A tyrosine on a loop, alongside a methionine-rich helical surface and the edge of a β-sheet, marked the binding site on the YvlB N-terminal domain-containing protein from Oceanobacillus. All structures were computed, and each mutation's effect was judged from the modelled interface rather than measured.

Target sequence: MREDIRKIIESVKQGNLDVDEASQLIEALKTEPKSNNTADYLKKSLRIDIESATREDVHVKIPIKMVKTMLKLGSNLMDKIPASVHYSSEIDMNVVIHAIDNEIEGTIIEVDSNKGDVIVISIK

Starting 93-residue binder: SLFLFFSFPELAAEEPEIFFDVAEELAEHMENKEEILREAERMRRNLPPEEELLEFAYKVLQSGFGEVYNSNGELMTAKEFFRFFKRFRRIFQ

The predicted pose of the binder on its target:
């Protein structure tokens, strides 16, 4: 959690800031990390980093422009793809879709697998 | 969606006919459409091993959607993509 957001939450807990004031400040901080314009955001990449103690690491960068194109085409093609090959990933990917729609950057998903892998999905 | 990056290659093993239909649909949005269509037609007539189909899947994705890089900052090879794809599958299946 961002240190500045944590301080705002602590202030509310201590009674030094009301909920409405905290909400306004948090919204302003979310806007500041956001890309300054859409063209700059489209130059960023979705990063998928898999780290393992026992296997080699994997790092993937997919341009955001490409991810958005894939989202558009994917919705048209879902009817053609049998359920047997669908990943049960819709709930996991909704966070990524939300982040892209709101032009959010930074770490989006961080998952520890029970097989010794750490998966980080981020937009940078 | 990210489902194309993961579900499309998966079709290579499970549903080759649909795999080629999807590859040809994706090719409609690409500058190398004719090459992709030609390769797909050849493979339909003489279905190659799954690894070669996955290499073709990566080629289609790379042609349409851009460059994918490994941990060294180099263009990811089809073999590296296959290894990433297998590990990603394990996590989300």
């Amino acid at each position: 959690m961002r240190e500045d957001i944590r301080k705002i939450i602590e202030s509310v807990k201590q009674g030094n800031l009301d909920v409405d004031e905290a909400s306004q400040l948090i919204e302003a901080l979310k806007t500041e990390p956001k890309s300054n314009n859409t063209a700059d955001y489209l130059k960023k990449s979705l990063r998928i980093d898999i780290e393992s103690a026992t296997r080699e690491d994997v790092h993937v960068k997919i341009p955001i422009k490409m991810v958005k194109t894939m989202l558009k085409l994917g919705s048209n093609l879902m009817d053609k793809i049998p359920a047997s090959v669908h990943y049960s990933s819709e709930i996991d990917m909704n966070v990524v879709i939300h982040a892209i729609d709101n032009e959010i950057e930074g770490t989006i998903i961080e998952v520890d697998s029970n097989k010794g892998d750490v998966i980080v999905i981020s937009i940078k | 969606s990210l489902f194309l990056f993961f579900s499309f290659p998966e079709l290579a093993a499970e549903e080759p006919e649909i795999f080629f239909d999807v590859a040809e649909e994706l090719a409609e949005h690409m500058e190398n459409k004719e090459e992709i269509l030609r390769e797909a037609e050849r493979m339909r007539r003489n279905l190659p091993p799954e690894e070669e189909l996955l290499e073709f899947a990566y080629k289609v994705l790379q042609s349409g959607f851009g460059e994918v890089y490994n941990s060294n900052g180099e263009l990811m090879t089809a073999k590296e993509f296959f290894r990433f794809f297998k590990r990603f599958r394990r996590i989300f299946q």

Each variant was compared with the template, the best design up to that point. Mutated positions always belong to the binder.

## Variant 1: V22L

V22, in the second helix, grazed target L77 and I81. Predicted binding of V22L paralleled the template's. The leucine reached target L73 and L77, but N-terminal contacts were lost, perhaps offsetting the gain.

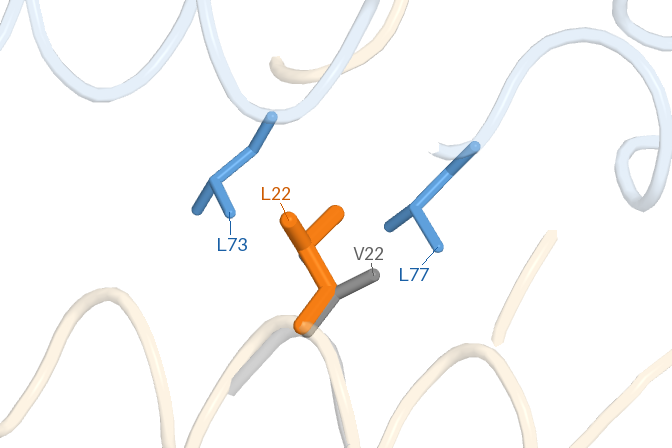
V22L near target L73 and L77, with the old side chain gray, the new one orange and target residues blue. Throughout, dashed lines are the polar contacts of just the one model drawn; the text goes by what most predictions agree on, which may be fewer bonds.

## Variant 2: R83I

R83 formed a salt bridge with target E56. With R83I, binding was expected to stay level. Isoleucine made no stable contact, suggesting that the bridge contributed little.

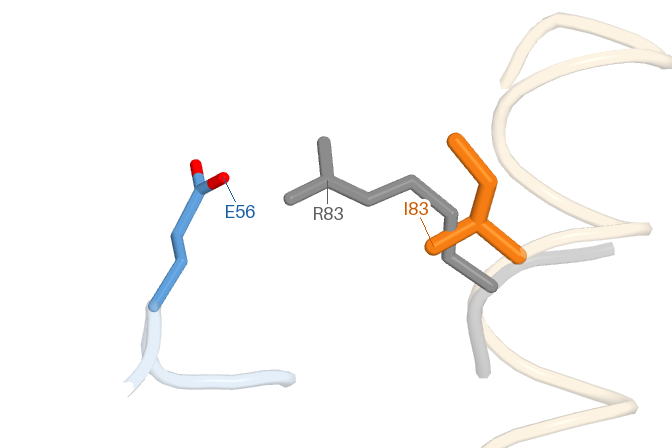
R83I near target E56.

## Variant 3: V68I

V68, on the binder's strand, rested against target V60. V68I left the modelled hold essentially unchanged. Isoleucine only brushed V60, so its extra methyl group apparently added no useful packing.

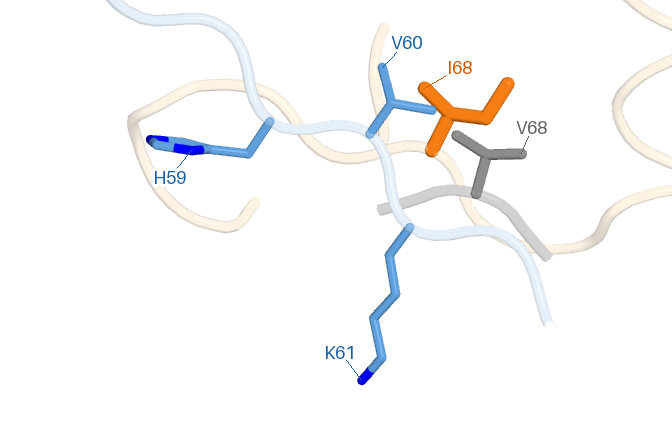
V68I near target H59, V60 and K61.

## Variant 4: F3K+F65V+R89Y

F3 lay against target G74 and M78, F65 against M70, and R89 against Y87. Predicted binding of F3K+F65V+R89Y trailed the template's. No reliable pose emerged, so removing two aromatic rings from hydrophobic contacts was only a possible cause.

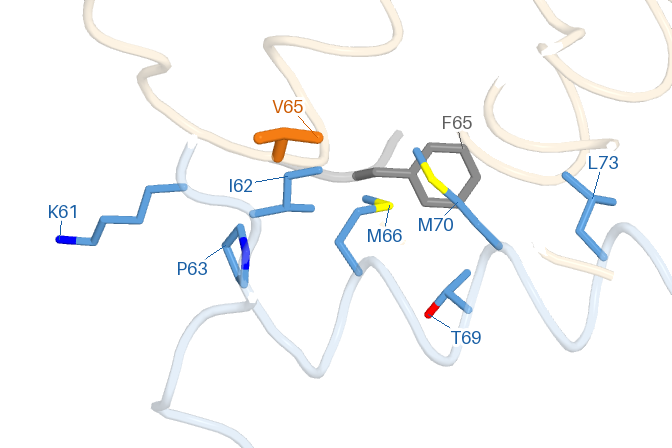
F65V near target P63, M66 and M70.

## Variant 5: R87Q

R87 lay against the like-charged target R55, hydrogen-bonded to the E56 backbone and paired with D117. With R87Q, the computed interaction persisted largely unaltered. Glutamine kept only the R55 contact; relief of charge repulsion may have balanced the lost bonds.

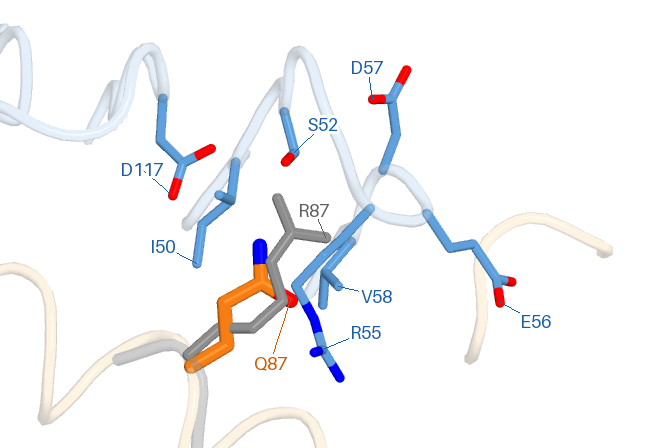
R87Q near target R55, E56 and D117.

## Variant 6: M30F+F65G+Q93N

M30 had no lasting target contact, loop residue F65 touched target M70, and Q93 touched Y87. M30F+F65G+Q93N gave a far tighter predicted hold and became the template.

F30 stayed off the target, G65 skimmed target K61, P63 and M66, and N93 made a backbone hydrogen bond with S88. Binder F6 gained contact with target I48 and a backbone bond to Y87, while binder E14 bonded to target S84. Removing the ring at 65 may have let the binder settle, though no mutation could be credited alone.

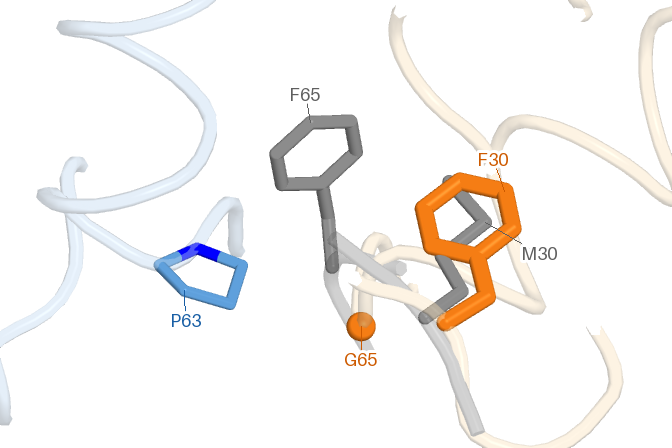
F65G and M30F with target P63.

## Variant 7: L4M+E15R+G64F

L4 contacted target M70 and L73, E15 met P82, and G64 lightly touched P63 and M66. L4M+E15R+G64F underperformed the template in predicted binding. M4 moved to target G74, L77 and I81, R15 scarcely reached P82, and F64 pressed on M66 and M70. Bulk at 64 may have displaced the binder, whose E14 lost its bond to target S84.

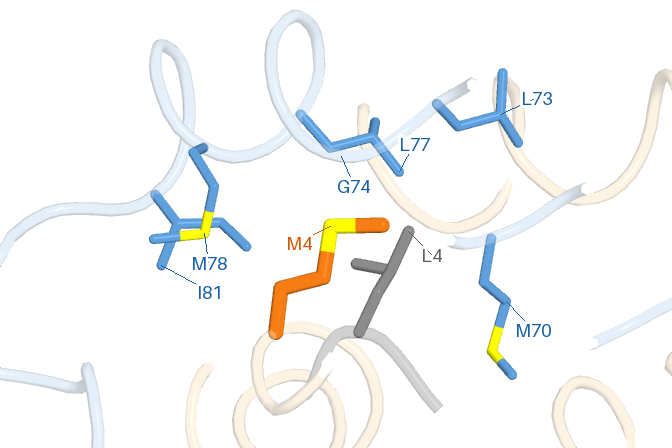
L4M near target M70, L73, G74, L77 and I81.

## Variant 8: L4M+S7Q+E67D

L4 lay on target M70 and L73, S7 hydrogen-bonded to the V85 backbone, and E67 paired backbones with K61. With L4M+S7Q+E67D, binding was expected to fall sharply. D67 kept the pairing, but M4 touched only target G74, and Q7 exchanged its hydrogen bond for contact with Y87. Either change in the first helix could have been responsible.

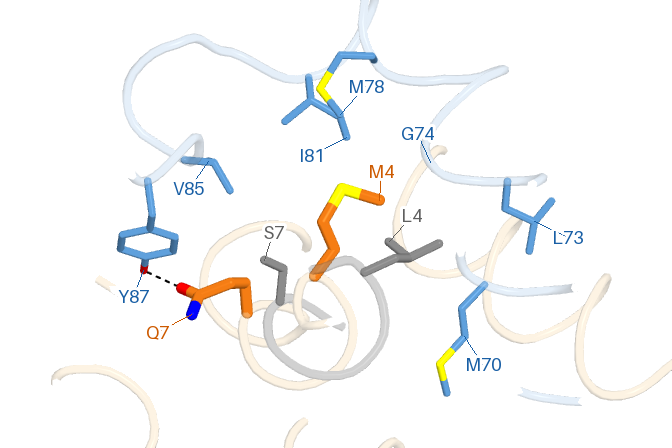
L4M and S7Q near target G74, V85 and Y87.

## Variant 9: R89Y

R89, in the last helix, leaned on target Y87. R89Y left the predicted hold about as it was. Tyrosine hardly touched Y87 and binder F6 lost its contacts there, but gains at target M66 and L73 may have compensated.

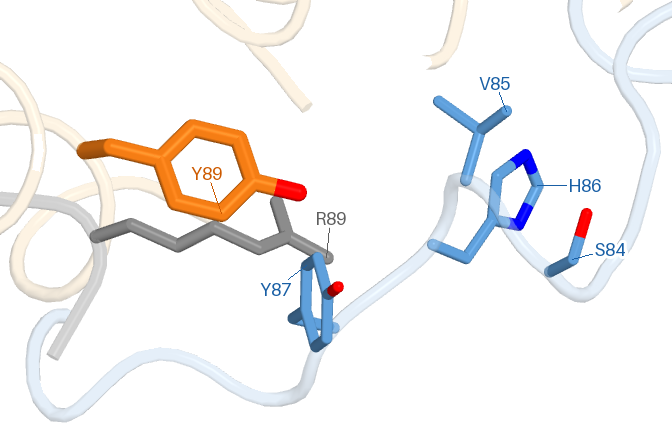
R89Y near target V85, H86 and Y87.

## Variant 10: G65I

G65 sat lightly against target K61, P63 and M66. Modelled binding of G65I fell far behind the template's. Isoleucine reached target M70, as phenylalanine had, but the pose shifted, separating binder F5 from target I62 and binder F6 from I48. This single mutation suggested that a bulky side chain here hindered seating of the first helix.

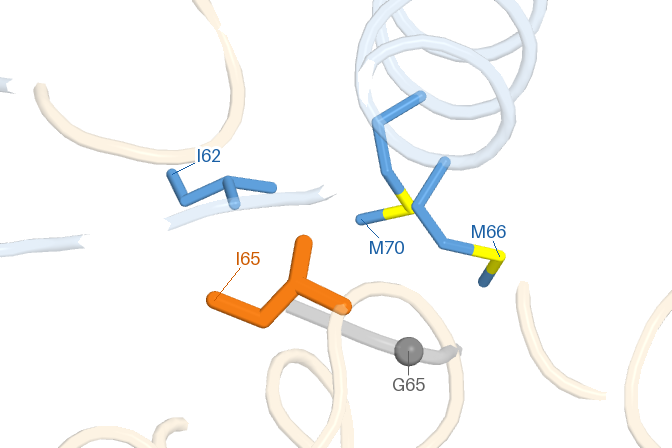
G65I near target I62, M66 and M70.

## Variant 11: Y69K

Y69 paired backbones with target H59 and also rested against it. Once Y69K was introduced, the predicted interaction held steady. Lysine preserved the backbone bond, which probably mattered more than the ring.

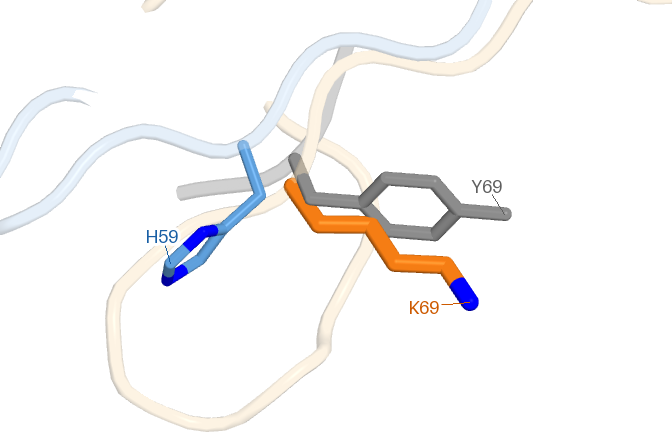
Y69K near target H59.

## Variant 12: S1W

The terminal S1 had no consistent target contact. S1W loosened the computed hold. Tryptophan lodged among target L46, I48, V67, M70 and M93, while binder L4 lost target L73 and binder F6 lost packing on Y87. The ring seemed to gain its place at its neighbours' expense.

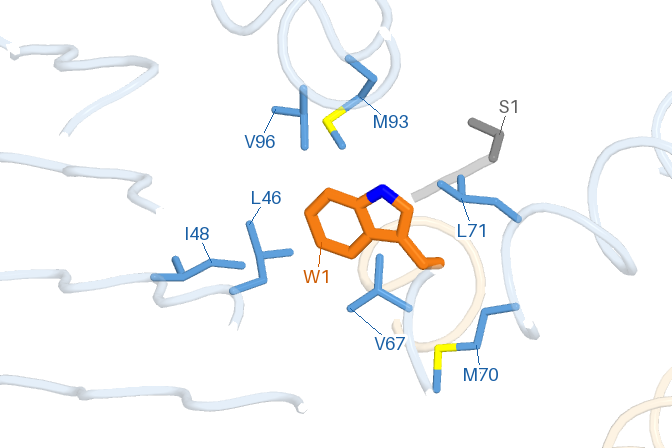
S1W among target L46, I48, V67, M70 and M93.

## Variant 13: L11R+E67K+Y69A

L11 grazed target I81, P82 and V85; E67 and Y69 paired backbones with K61 and H59, and Y69 also lay against H59. L11R+E67K+Y69A underperformed the template in the prediction. Both backbone bonds survived, but R11 found no partner and binder L4 left target M70 and L73. Placing K67 beside target K61 may have added repulsion, although the cause was not isolated.

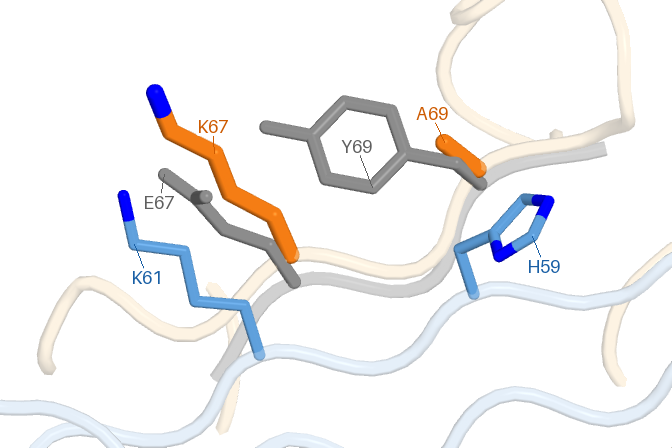
Y69A and E67K near target H59 and K61.

## Variant 14: L11E

L11 made only marginal contact with target I81, P82 and V85. With L11E, binding was expected to remain level. Glutamate just reached P82 and the pose shifted, trading some first-helix contacts for second-helix ones. Leucine appeared dispensable here.

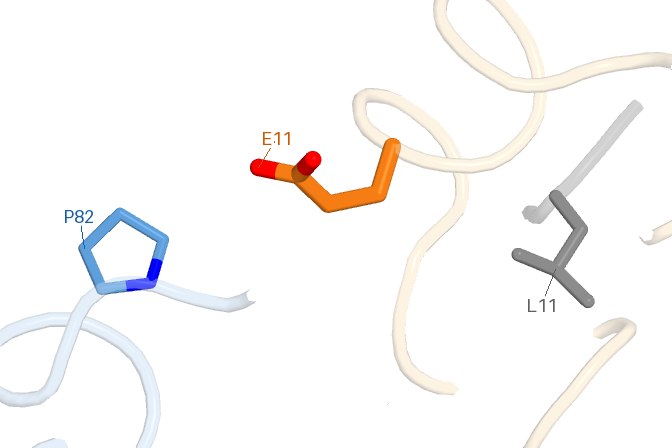
L11E near target P82.

## Variant 15: R90E

R90, in the last helix, had no persistent target partner. R90E tightened the predicted hold and was carried forward. Glutamate formed a salt bridge with target R55, so the charge reversal probably suited this basic loop.

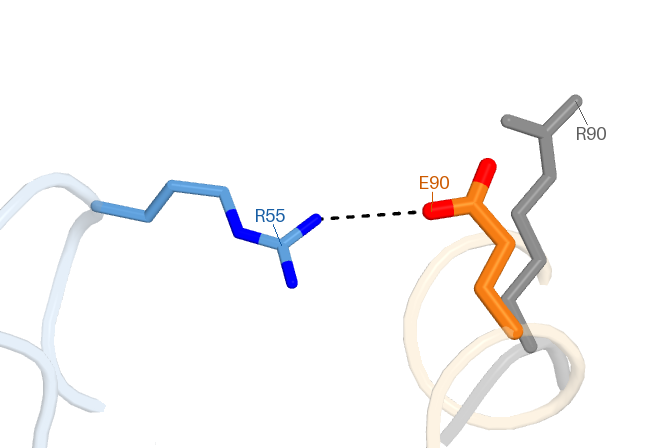
R90E near target R55.

## Variant 16: V68F

V68 still rested on target V60. Predicted binding of V68F surpassed the template's, and this variant replaced it. Phenylalanine kept the V60 contact, while binder F8, V22 and L26 gained target M70, L73 and T69, respectively. The ring may have filled the space better than valine or isoleucine, the latter tested on the starting design.

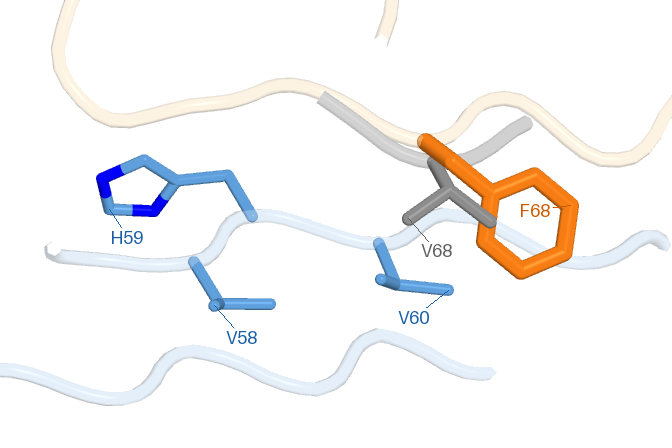
V68F near target V58, H59 and V60.

## Variant 17: E15L+G66W+R89I

E15 touched target P82, and G66 skirted K61, I62, P63 and M66. R89 lay on target Y87 and hydrogen-bonded to the V85 and H86 backbones. With E15L+G66W+R89I, the modelled interaction weakened. L15 made only slight contact, W66 met target I62 and M70, and I89 disengaged. Loop crowding and lost hydrogen bonds were both plausible causes.

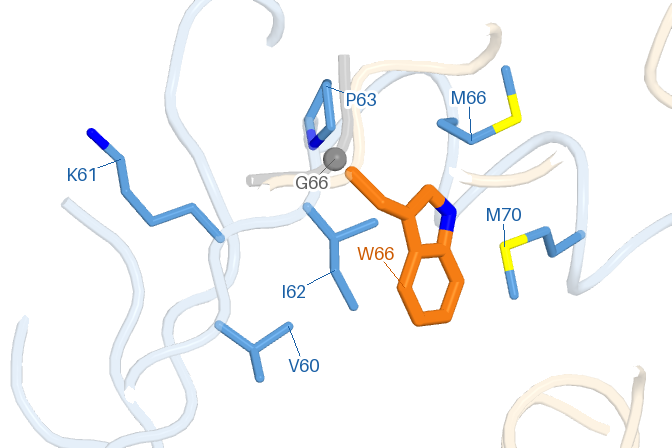
G66W near target I62, M66 and M70.

## Variant 18: R87W

R87 retained its contact with target R55 and its bonds to E56 and D117. R87W produced a looser predicted hold. Tryptophan covered target I50, S52 and R55 but made neither bond, and binder F84 lost target I48. Since glutamine had shed the same bonds without penalty on the starting design, the ring's bulk may have contributed.

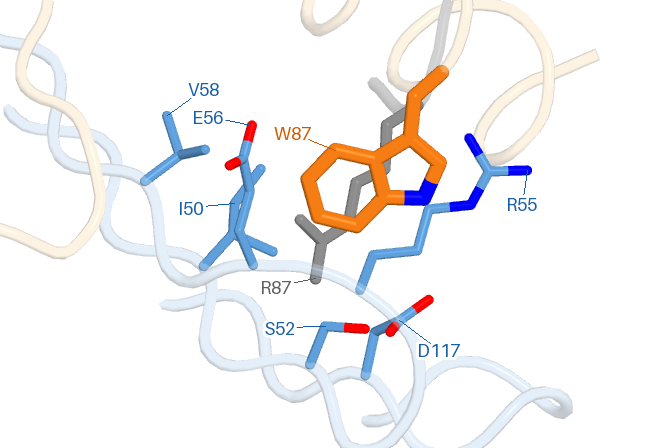
R87W near target I50, S52, R55 and D117.

## Variant 19: R87E

R87 again linked target R55, E56 and D117. R87E underperformed the template in computed binding. Glutamate touched R55 without forming a salt bridge, and binder L4 and F8 lost target M70. Unlike neutral glutamine, it may have been repelled by target E56 and D117.

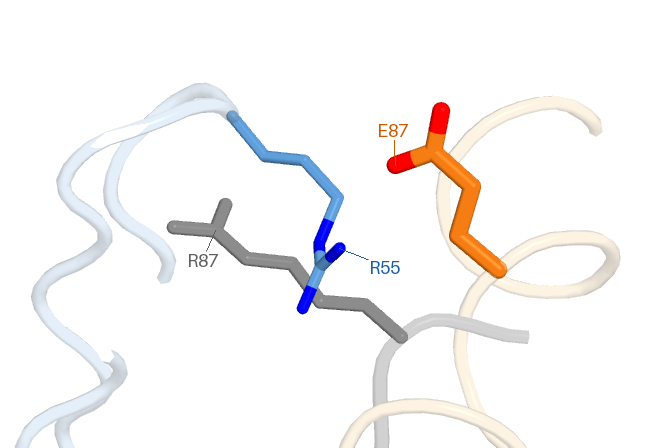
R87E near target R55.

## Final design

The best design was variant 16, carrying M30F+F65G+V68F+R90E+Q93N. Its modelled interface was confident, and its predicted binding far exceeded that of the starting design.

Final sequence: SLFLFFSFPELAAEEPEIFFDVAEELAEHFENKEEILREAERMRRNLPPEEELLEFAYKVLQSGGGEFYNSNGELMTAKEFFRFFKRFREIFN

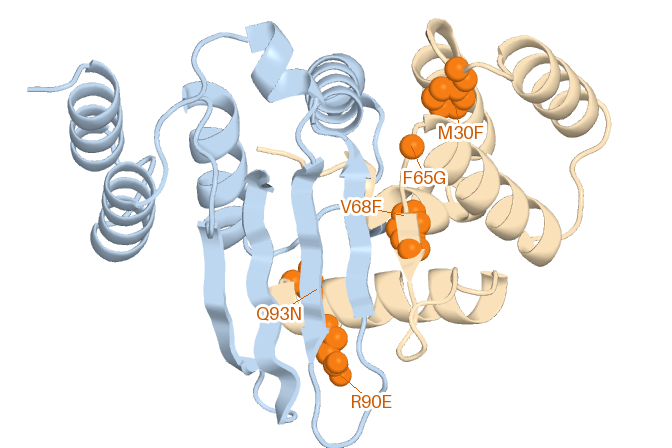
The final complex, with the target pale blue, the binder pale orange and the mutated side chains as orange spheres.

## What the predictions favored

The predictions favored a broad hydrophobic interface. Binder L4, F5, F8, V22 and L26 gathered around target M70 and L73, while F6, F88 and F92 met target Y87 and M93. Binder positions 67, 69 and 71 paired backbones with target K61, H59 and D57. Lysine was tolerated at 69, whereas 68 did best with phenylalanine against target V60.

Among polar positions, the models favored glutamate at 90, which paired with target R55 at first and with K115 in the final complex. Binder R87 bridged to target D117, and S7 and R89 bonded to the backbone around target V85. Positions 11 and 83 each tolerated a very different side chain.

The predictions favored glycine at 65 and argued against isoleucine there, tryptophan at 1, and tryptophan or glutamate at 87. Large rings at 64 and 66, and methionine at 4, were also suspect, though tested only alongside other mutations. Added contacts tended not to improve predicted binding when they displaced the binder's first helix.